The target is the Defence against restriction A C-terminal domain-containing protein from Porcincola intestinalis.

Target sequence: MNRYYSILRPVSISTFPDRIHITRFRNYDYQTEVPEIQRAAWGYFETPDKLTEQECYRYDLVEGAKRLEEDECD

Starting nanobody, numbered sequentially along the chain: QVQLQESGGGLVQPGGSLRLSCSASGSIRSVNLMGWYRQALGKQRELVANILPGGGTKYIDSVKGRFTISRDNAKNMVYLQMNSLKPEDTAVYFCNAYIEIISRDGEYTRYWGQGTQVTVSS

The predicted pose of the binder on its target:
């Protein structure tokens, strides 16, 4: 599971292309420092899809560390 | 635990209408985006329509003007009114919602229904 942090605005699911299969999301109450990306973000979403660097740039996203699914250890 | 349950599918002639309903039940704190997807035989599941808690909607081009999505936030229900049905609308229709469960404050998880068959044939 891949996590992407939204650095300029809260996550709005409906603004992303349908090919990005978002499984979870969270918005913070305010812009919050995120240690694993060494910068602040407004929230994050998780997806099994790997986003390209162009997609991350286009949507103002920073890739976080991979998340384990409940039944997997990687 | 959360469950999504669809109803309202069936067999209908071209030009006919159907209304799909979906209920969300379980340990729900809040429901965010709700929507309908469909999967025709041999095809990938595709978005049909979605609706925000505040009522903002999005439709794919092939259903605009024929389908209307709506929701009842008090009942955690989402509906799809399908008019002027065509054979190419034949698919299994899946309810979809992002739901914050009581034990996971602040985080929304995507849930799917089991699907309801819609068949448009003479």
């Amino acid at each position: 599971m891949n996590r992407y942090y939204s650095i300029l605005r809260p996550v709005s699911i409906s603004t992303f292309p349908d090919r990005i299969h978002i499984t979870r999301f969270r918005n913070y109450d305010y812009q919050t420092e995120v240690p694993e990306i060494q910068r602040a973000a407004w929230g994050y979403f998780e997806t099994p899809d790997k986003l390209t660097e162009q997609e991350c740039y286009r949507y103002d996203l920073v890739e976080g560390a991979k998340r384990l699914e409940e039944d997997e250890c990687d | 635990q959360v469950q999504l349950q669809e109803s309202g599918g069936g067999l209908v002639q071209p030009g006919g209408s159907l209304r799909l309903s979906c209920s969300a039940s379980g340990s729900i704190r809040s429901v965010n985006l709700m929507g309908w997807y469909r999967q025709a035989l041999g095809k990938q599941r595709e978005l049909v329509a979605n609706i925000l808690p505040g009522g903002g909607t999005k439709y794919i081009d092939s259903v605009k003007g024929r389908f209307t999505i709506s929701r009842d936030n008090a009942k955690n229900m989402v509906y799809l009114q399908m008019n002027s049905l065509k054979p190419e609308d034949t698919a299994v229709y899946f309810c979809n919602a992002y739901i914050e469960i009581i034990s996971r404050d602040g985080e929304y998880t995507r849930y799917w229904g089991q699907g309801t068959q819609v068949t448009v044939s003479s």

Nothing here is measured at the bench: every structure and every outcome is a computed prediction.

## Design 1: Positions 107 and 110

We begin in the binder's CDR3 with Glu107→Pro/Arg110→Tyr, which ranks far worse than the start. Originally, Glu107 forms a salt bridge with target Arg24 and a hydrogen bond with target Tyr44, while Arg110 hydrogen-bonds to the target backbone at Ile22 and Thr23. The variant cannot be placed reliably, so we can't apportion the damage.

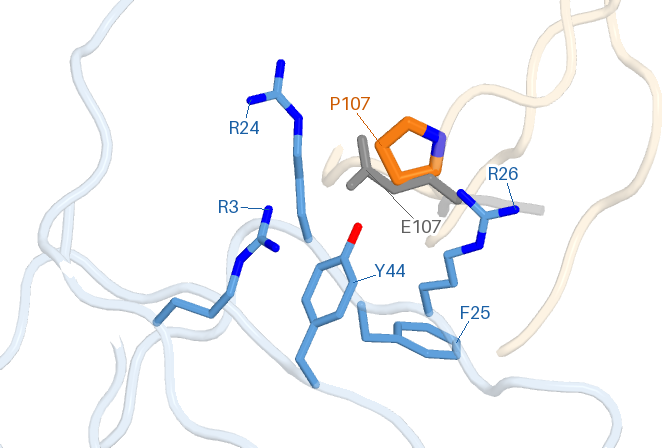
Glu107→Pro overlaid on the earlier pose, with the old side chain gray, the new one orange, and target residues, including Arg24 and Tyr44, blue. Each close-up shows one of several predicted models, with close polar atoms joined by dashes; a bond that most other predictions lack is treated as absent in the text.

## Design 2: Position 106

With Gly106→Ile, predicted affinity falls. This CDR3 glycine only grazes target Phe25, Arg26 and Asn27, whereas isoleucine rests against Arg26. Closer contact brings no reward, perhaps because the loop benefits from glycine's flexibility. The start remains our working design.

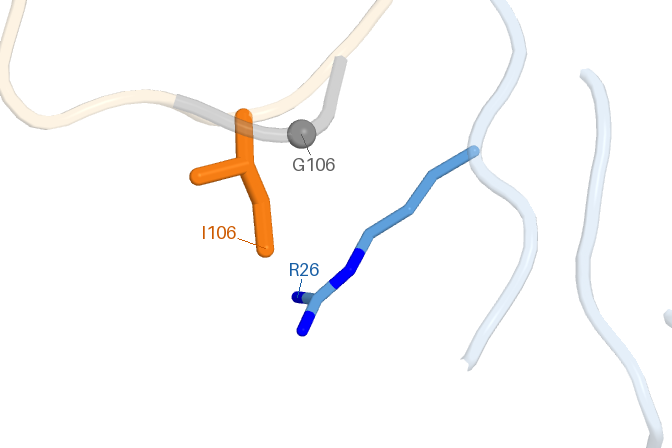
Gly106→Ile beside target Arg26.

## Design 3: Positions 32 and 101

Asn32→Asp/Ile101→Ala ranks better and becomes the working design. In CDR1, residue 32 lies against target Phe25 before and after, and in CDR3, neither version of residue 101 makes lasting contact. Binder Thr109 even loses its hydrogen bond to target Arg24. The contacts don't explain the gain, and neither substitution can claim it alone.

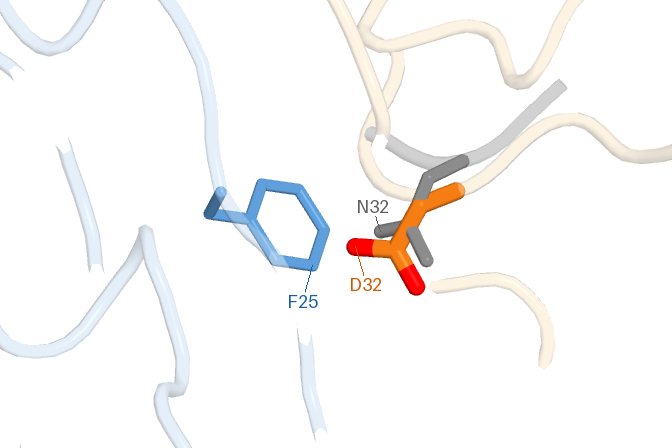
Asn32→Asp next to target Phe25.

## Design 4: Position 107

Glu107→Leu is predicted to be neutral, and isn't kept. Glutamate bonds with target Arg24 and Tyr44, but also sits near the negative charge of target Glu46. Leucine instead lies along target Arg24 and Arg26. Plausibly, nonpolar contact with the arginine stems and relief from repulsion offset the lost bonds.

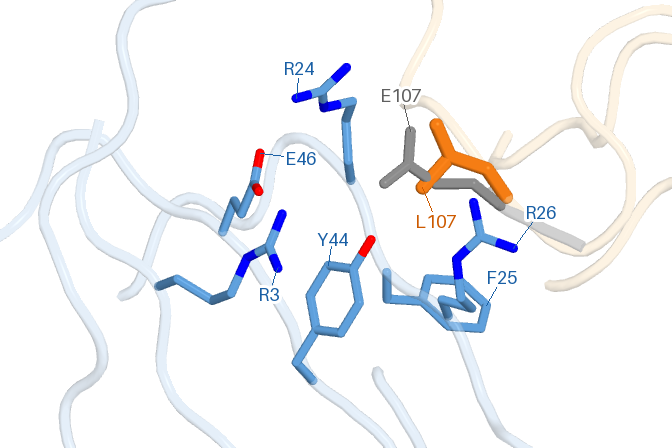
Glu107→Leu among target Arg24, Arg26, Tyr44 and Glu46.

## Design 5: Position 104

Next comes Arg104→Ser in CDR3, and predicted affinity rises. The arginine holds a positive charge close to target Arg24, while serine has no persistent contact. The likely lesson is that removing repulsion can help without adding any bond. We carry Ser104 forward.

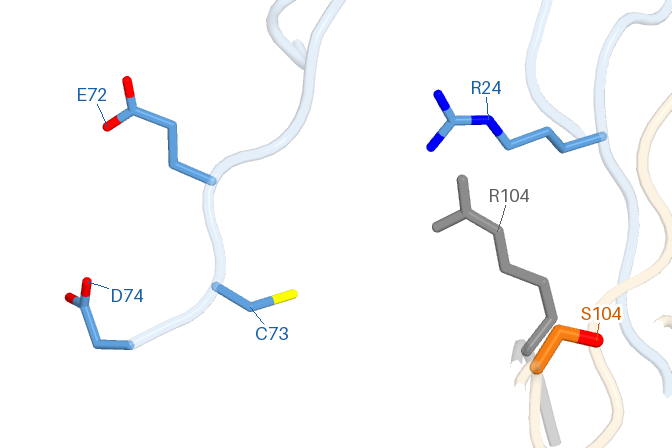
Arg104→Ser with target Arg24, Glu72, Cys73 and Asp74.

## Design 6: Position 108

For Tyr108→Arg, the predicted effect is negative. Either residue pairs its backbone with that of Phe25, on a target strand, and leans against that residue. Nearby, binder Thr109 loses contact with target Arg24. An aromatic ring probably suits the phenylalanine better than a flexible, charged chain does.

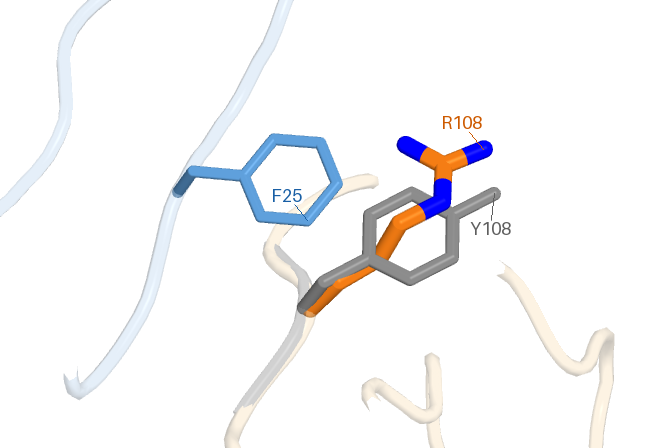
Tyr108→Arg against target Phe25.

## Design 7: Positions 58 and 108

The Lys58→Arg/Tyr108→Met design is predicted to bind more weakly. In CDR2, residue 58 stays peripheral, brushing target Ser14 and Asp18 before, and Ser14 and Phe16 after. Methionine retains the backbone bond and contact with target Phe25. Losing tyrosine again looks costly, though this pair doesn't isolate it.

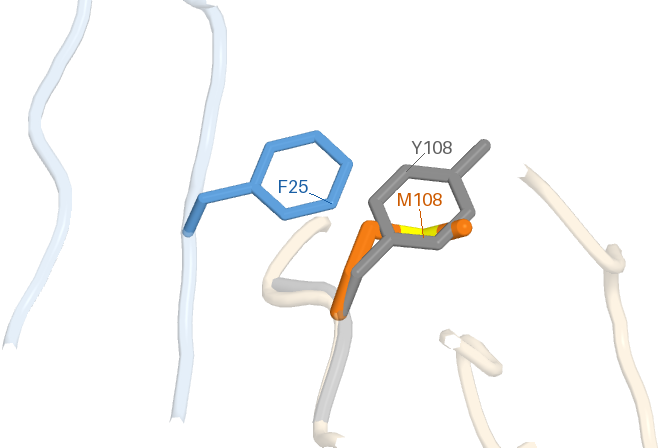
Tyr108→Met beside target Phe25.

## Design 8: Position 58

Lys58→Asp leaves the ranking essentially unchanged, so lysine stays. Its faint contacts with target Ser14 and Asp18 disappear. Meanwhile, target Asp18 trades contact with binder framework Leu47 for a hydrogen bond with binder Tyr37. The charge at 58 seems to matter little in this background.

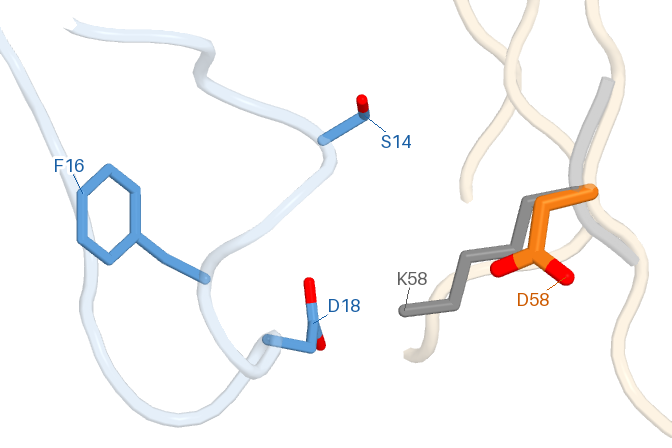
Lys58→Asp near target Ser14, Phe16 and Asp18.

## Design 9: Position 110

Now take Arg110→Tyr alone: predicted affinity falls sharply. Tyrosine preserves both the backbone hydrogen bond and the packing with target Thr23. Elsewhere, binder Glu107 settles against target Tyr44, and binder Leu47 leaves target Asp18, as it also does in the neutral design 8. The ring may fit poorly, but the contacts don't account for so large a drop.

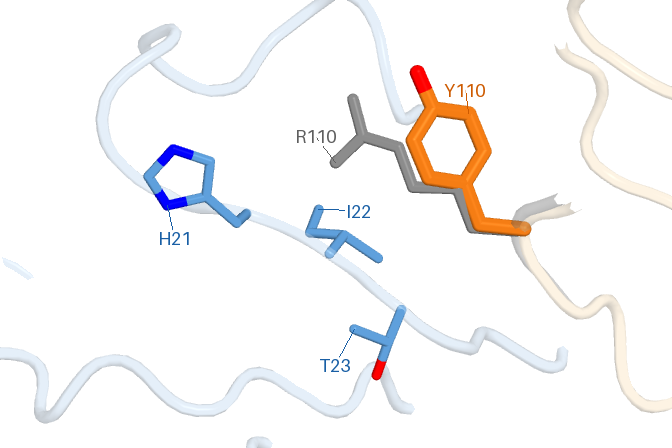
Arg110→Tyr alongside target His21, Ile22 and Thr23.

## Design 10: Positions 33 and 108

Leu33→His/Tyr108→Trp is predicted to be deleterious. In CDR1, histidine still meets Ile13 on a target helix, and in CDR3, tryptophan keeps tyrosine's interactions with target Phe25. Binder Leu47 loses target Asp18. Histidine may be too polar for its partner, or tryptophan too bulky; we can't separate the two.

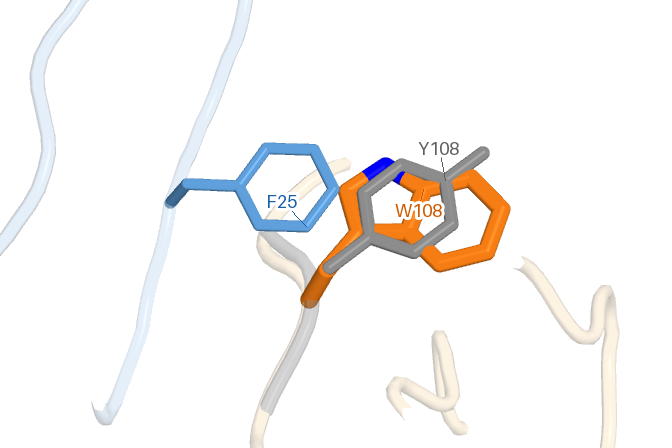
Tyr108→Trp next to target Phe25.

## Design 11: Positions 52 and 98

Leu52→Tyr/Tyr98→Glu ranks far worse. In the working design, CDR2's Leu52 merely skims target Ser14, but CDR3's Tyr98 nestles among target Ile13, Ile22 and Phe25 and hydrogen-bonds to the Ile22 backbone. A carboxylate in that hydrophobic patch is the natural suspect, although the variant's placement is too uncertain to inspect.

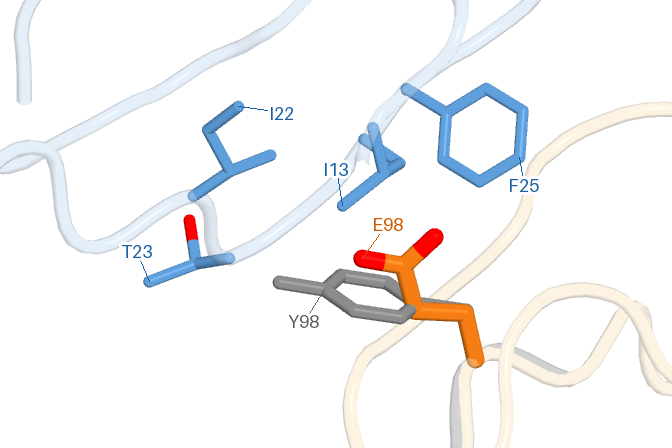
Tyr98→Glu overlaid on the earlier pose, with target Ile13, Ile22, Thr23 and Phe25.

## Design 12: Position 33

Predicted affinity falls with Leu33→Pro. Both residues touch target Ile13, so the contacts offer no clear explanation. Proline is shorter and constrains the backbone, which may make CDR1 fit the target helix less well.

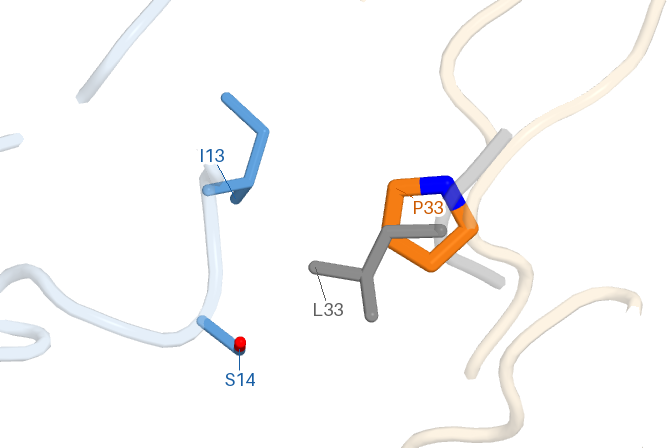
Leu33→Pro facing target Ile13 and Ser14.

## Design 13: Positions 106 and 108

The predicted effect of Gly106→Asp/Tyr108→Ser is strongly negative. Beforehand, glycine lightly brushes target Phe25 and Arg26, and tyrosine lies against Phe25. Afterward, no trustworthy arrangement emerges. Loop flexibility and aromatic packing may both suffer, in unknown proportions.

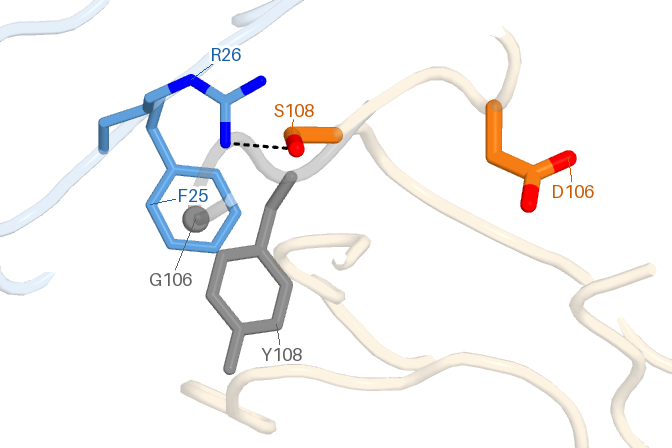
Gly106→Asp/Tyr108→Ser with target Phe25 and Arg26.

## Design 14: Positions 98 and 110

With Tyr98→Leu/Arg110→His, the nanobody is predicted to bind much more weakly. Leucine reaches target Thr23 and Phe25, but gives up Ile13, Ile22 and tyrosine's hydrogen bond. Histidine keeps the interactions with target Thr23 and bonds to the Ile22 backbone. Binder Leu33 also loses target Ile13, suggesting a poorly covered hydrophobic patch, though either substitution could contribute.

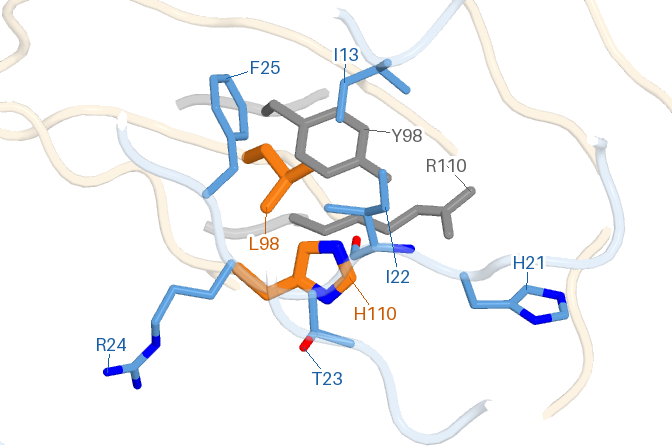
Tyr98→Leu/Arg110→His amid target Ile13, Ile22, Thr23 and Phe25.

## Design 15: Positions 98 and 108

Tyr98→Ile/Tyr108→Gln is predicted to be strongly deleterious. Isoleucine holds on to target Ile13 and Phe25, but neither touches nor bonds to Ile22. Glutamine maintains the pairing with target Phe25, while binder Asp32 loses that residue. New contacts from binder Tyr37 and Arg110 to target His21 apparently can't compensate for removing both rings.

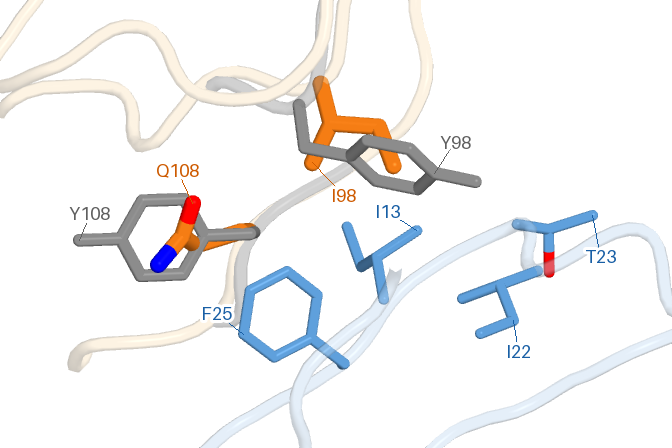
Tyr98→Ile/Tyr108→Gln around target Ile13, Ile22, Thr23 and Phe25.

## Design 16: Positions 52 and 107

Leu52→Asp/Glu107→Leu is predicted to bind more tightly, and becomes the working design. Residue 52 remains at the fringe of target Ser14. At 107, leucine gives up the hydrogen bond to target Tyr44, removes the like charge near Glu46, and contacts Arg26 as well as Arg24. Glu107→Leu alone is neutral in design 4, so the gain may reflect Asp52, the combination, or the background that now includes Ser104.

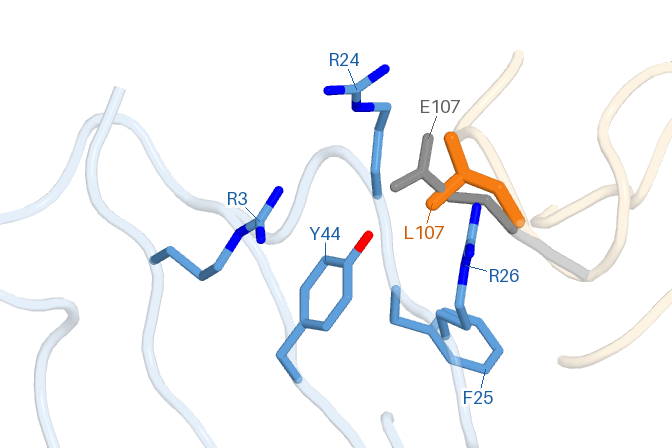
Glu107→Leu with target Arg24, Arg26 and Tyr44.

## Design 17: Positions 105 and 110

Asp105→Glu/Arg110→Leu ranks about level with the working design, and isn't adopted. Either acid at CDR3 position 105 only just reaches target Arg26. Leucine preserves the backbone bond and packing with target Thr23. This suggests that position 110 can do without a positive charge.

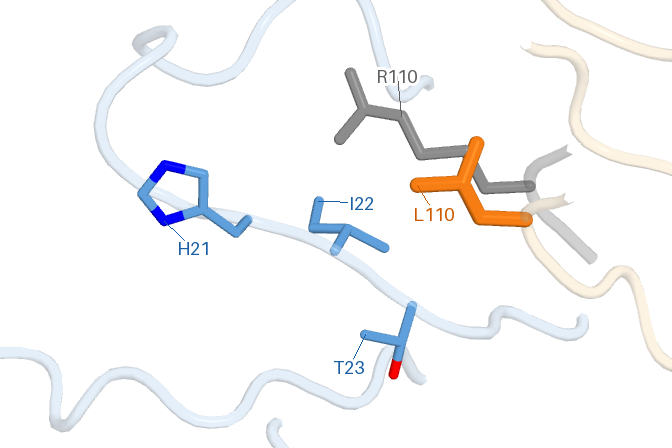
Arg110→Leu beside target His21, Ile22 and Thr23.

## What the target wants

The best design overall is design 16, which ranks far better than the start and has a confidently predicted interface. It carries Asn32→Asp/Leu52→Asp/Ile101→Ala/Arg104→Ser/Glu107→Leu.

Final sequence: QVQLQESGGGLVQPGGSLRLSCSASGSIRSVDLMGWYRQALGKQRELVANIDPGGGTKYIDSVKGRFTISRDNAKNMVYLQMNSLKPEDTAVYFCNAYIEAISSDGLYTRYWGQGTQVTVSS

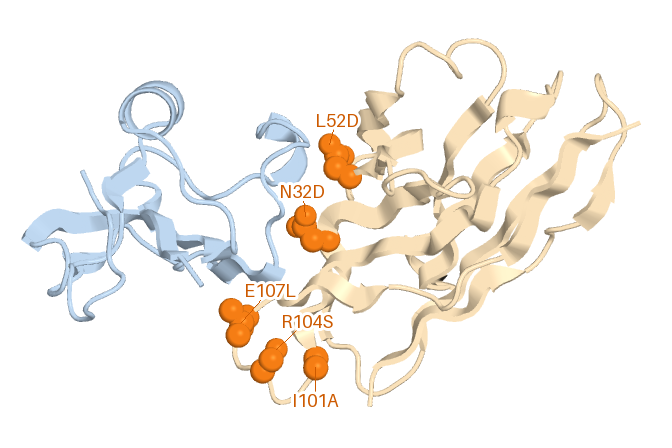
The final complex, with the target pale blue, the binder pale orange, and side chains that differ from the start as orange spheres.

So what do the predictions favor? First, a CDR3 that pairs with the target strand, backbone to backbone, from binder 108 to Phe25 and from binder 110 to Thr23. Those bonds survive in several poorer designs, so side chains matter too. Tyrosine is preferred at 108, and arginine suits 110, with leucine apparently tolerated.

Second, they favor covering the hydrophobic patch. Binder Tyr98 spans target Ile13, Ile22 and Phe25 and bonds to the Ile22 backbone, with binder Leu33 also against Ile13. Every design replacing Tyr98 ranks far worse, though each carries a second substitution.

Third, the gains come around this core. The predictions favor a small, neutral residue at binder 104 over a positive charge near target Arg24. Binder 107 accepts glutamate or leucine, while Asp32, Ala101 and Asp52 are supported only as members of pairs. Binder Lys58 ends up in a salt bridge with target Asp18, although reversing its charge earlier is neutral.

Finally, the predictions argue against proline at binder 33, a bulky replacement for Gly106, tyrosine at 110, and giving up either Tyr98 or Tyr108.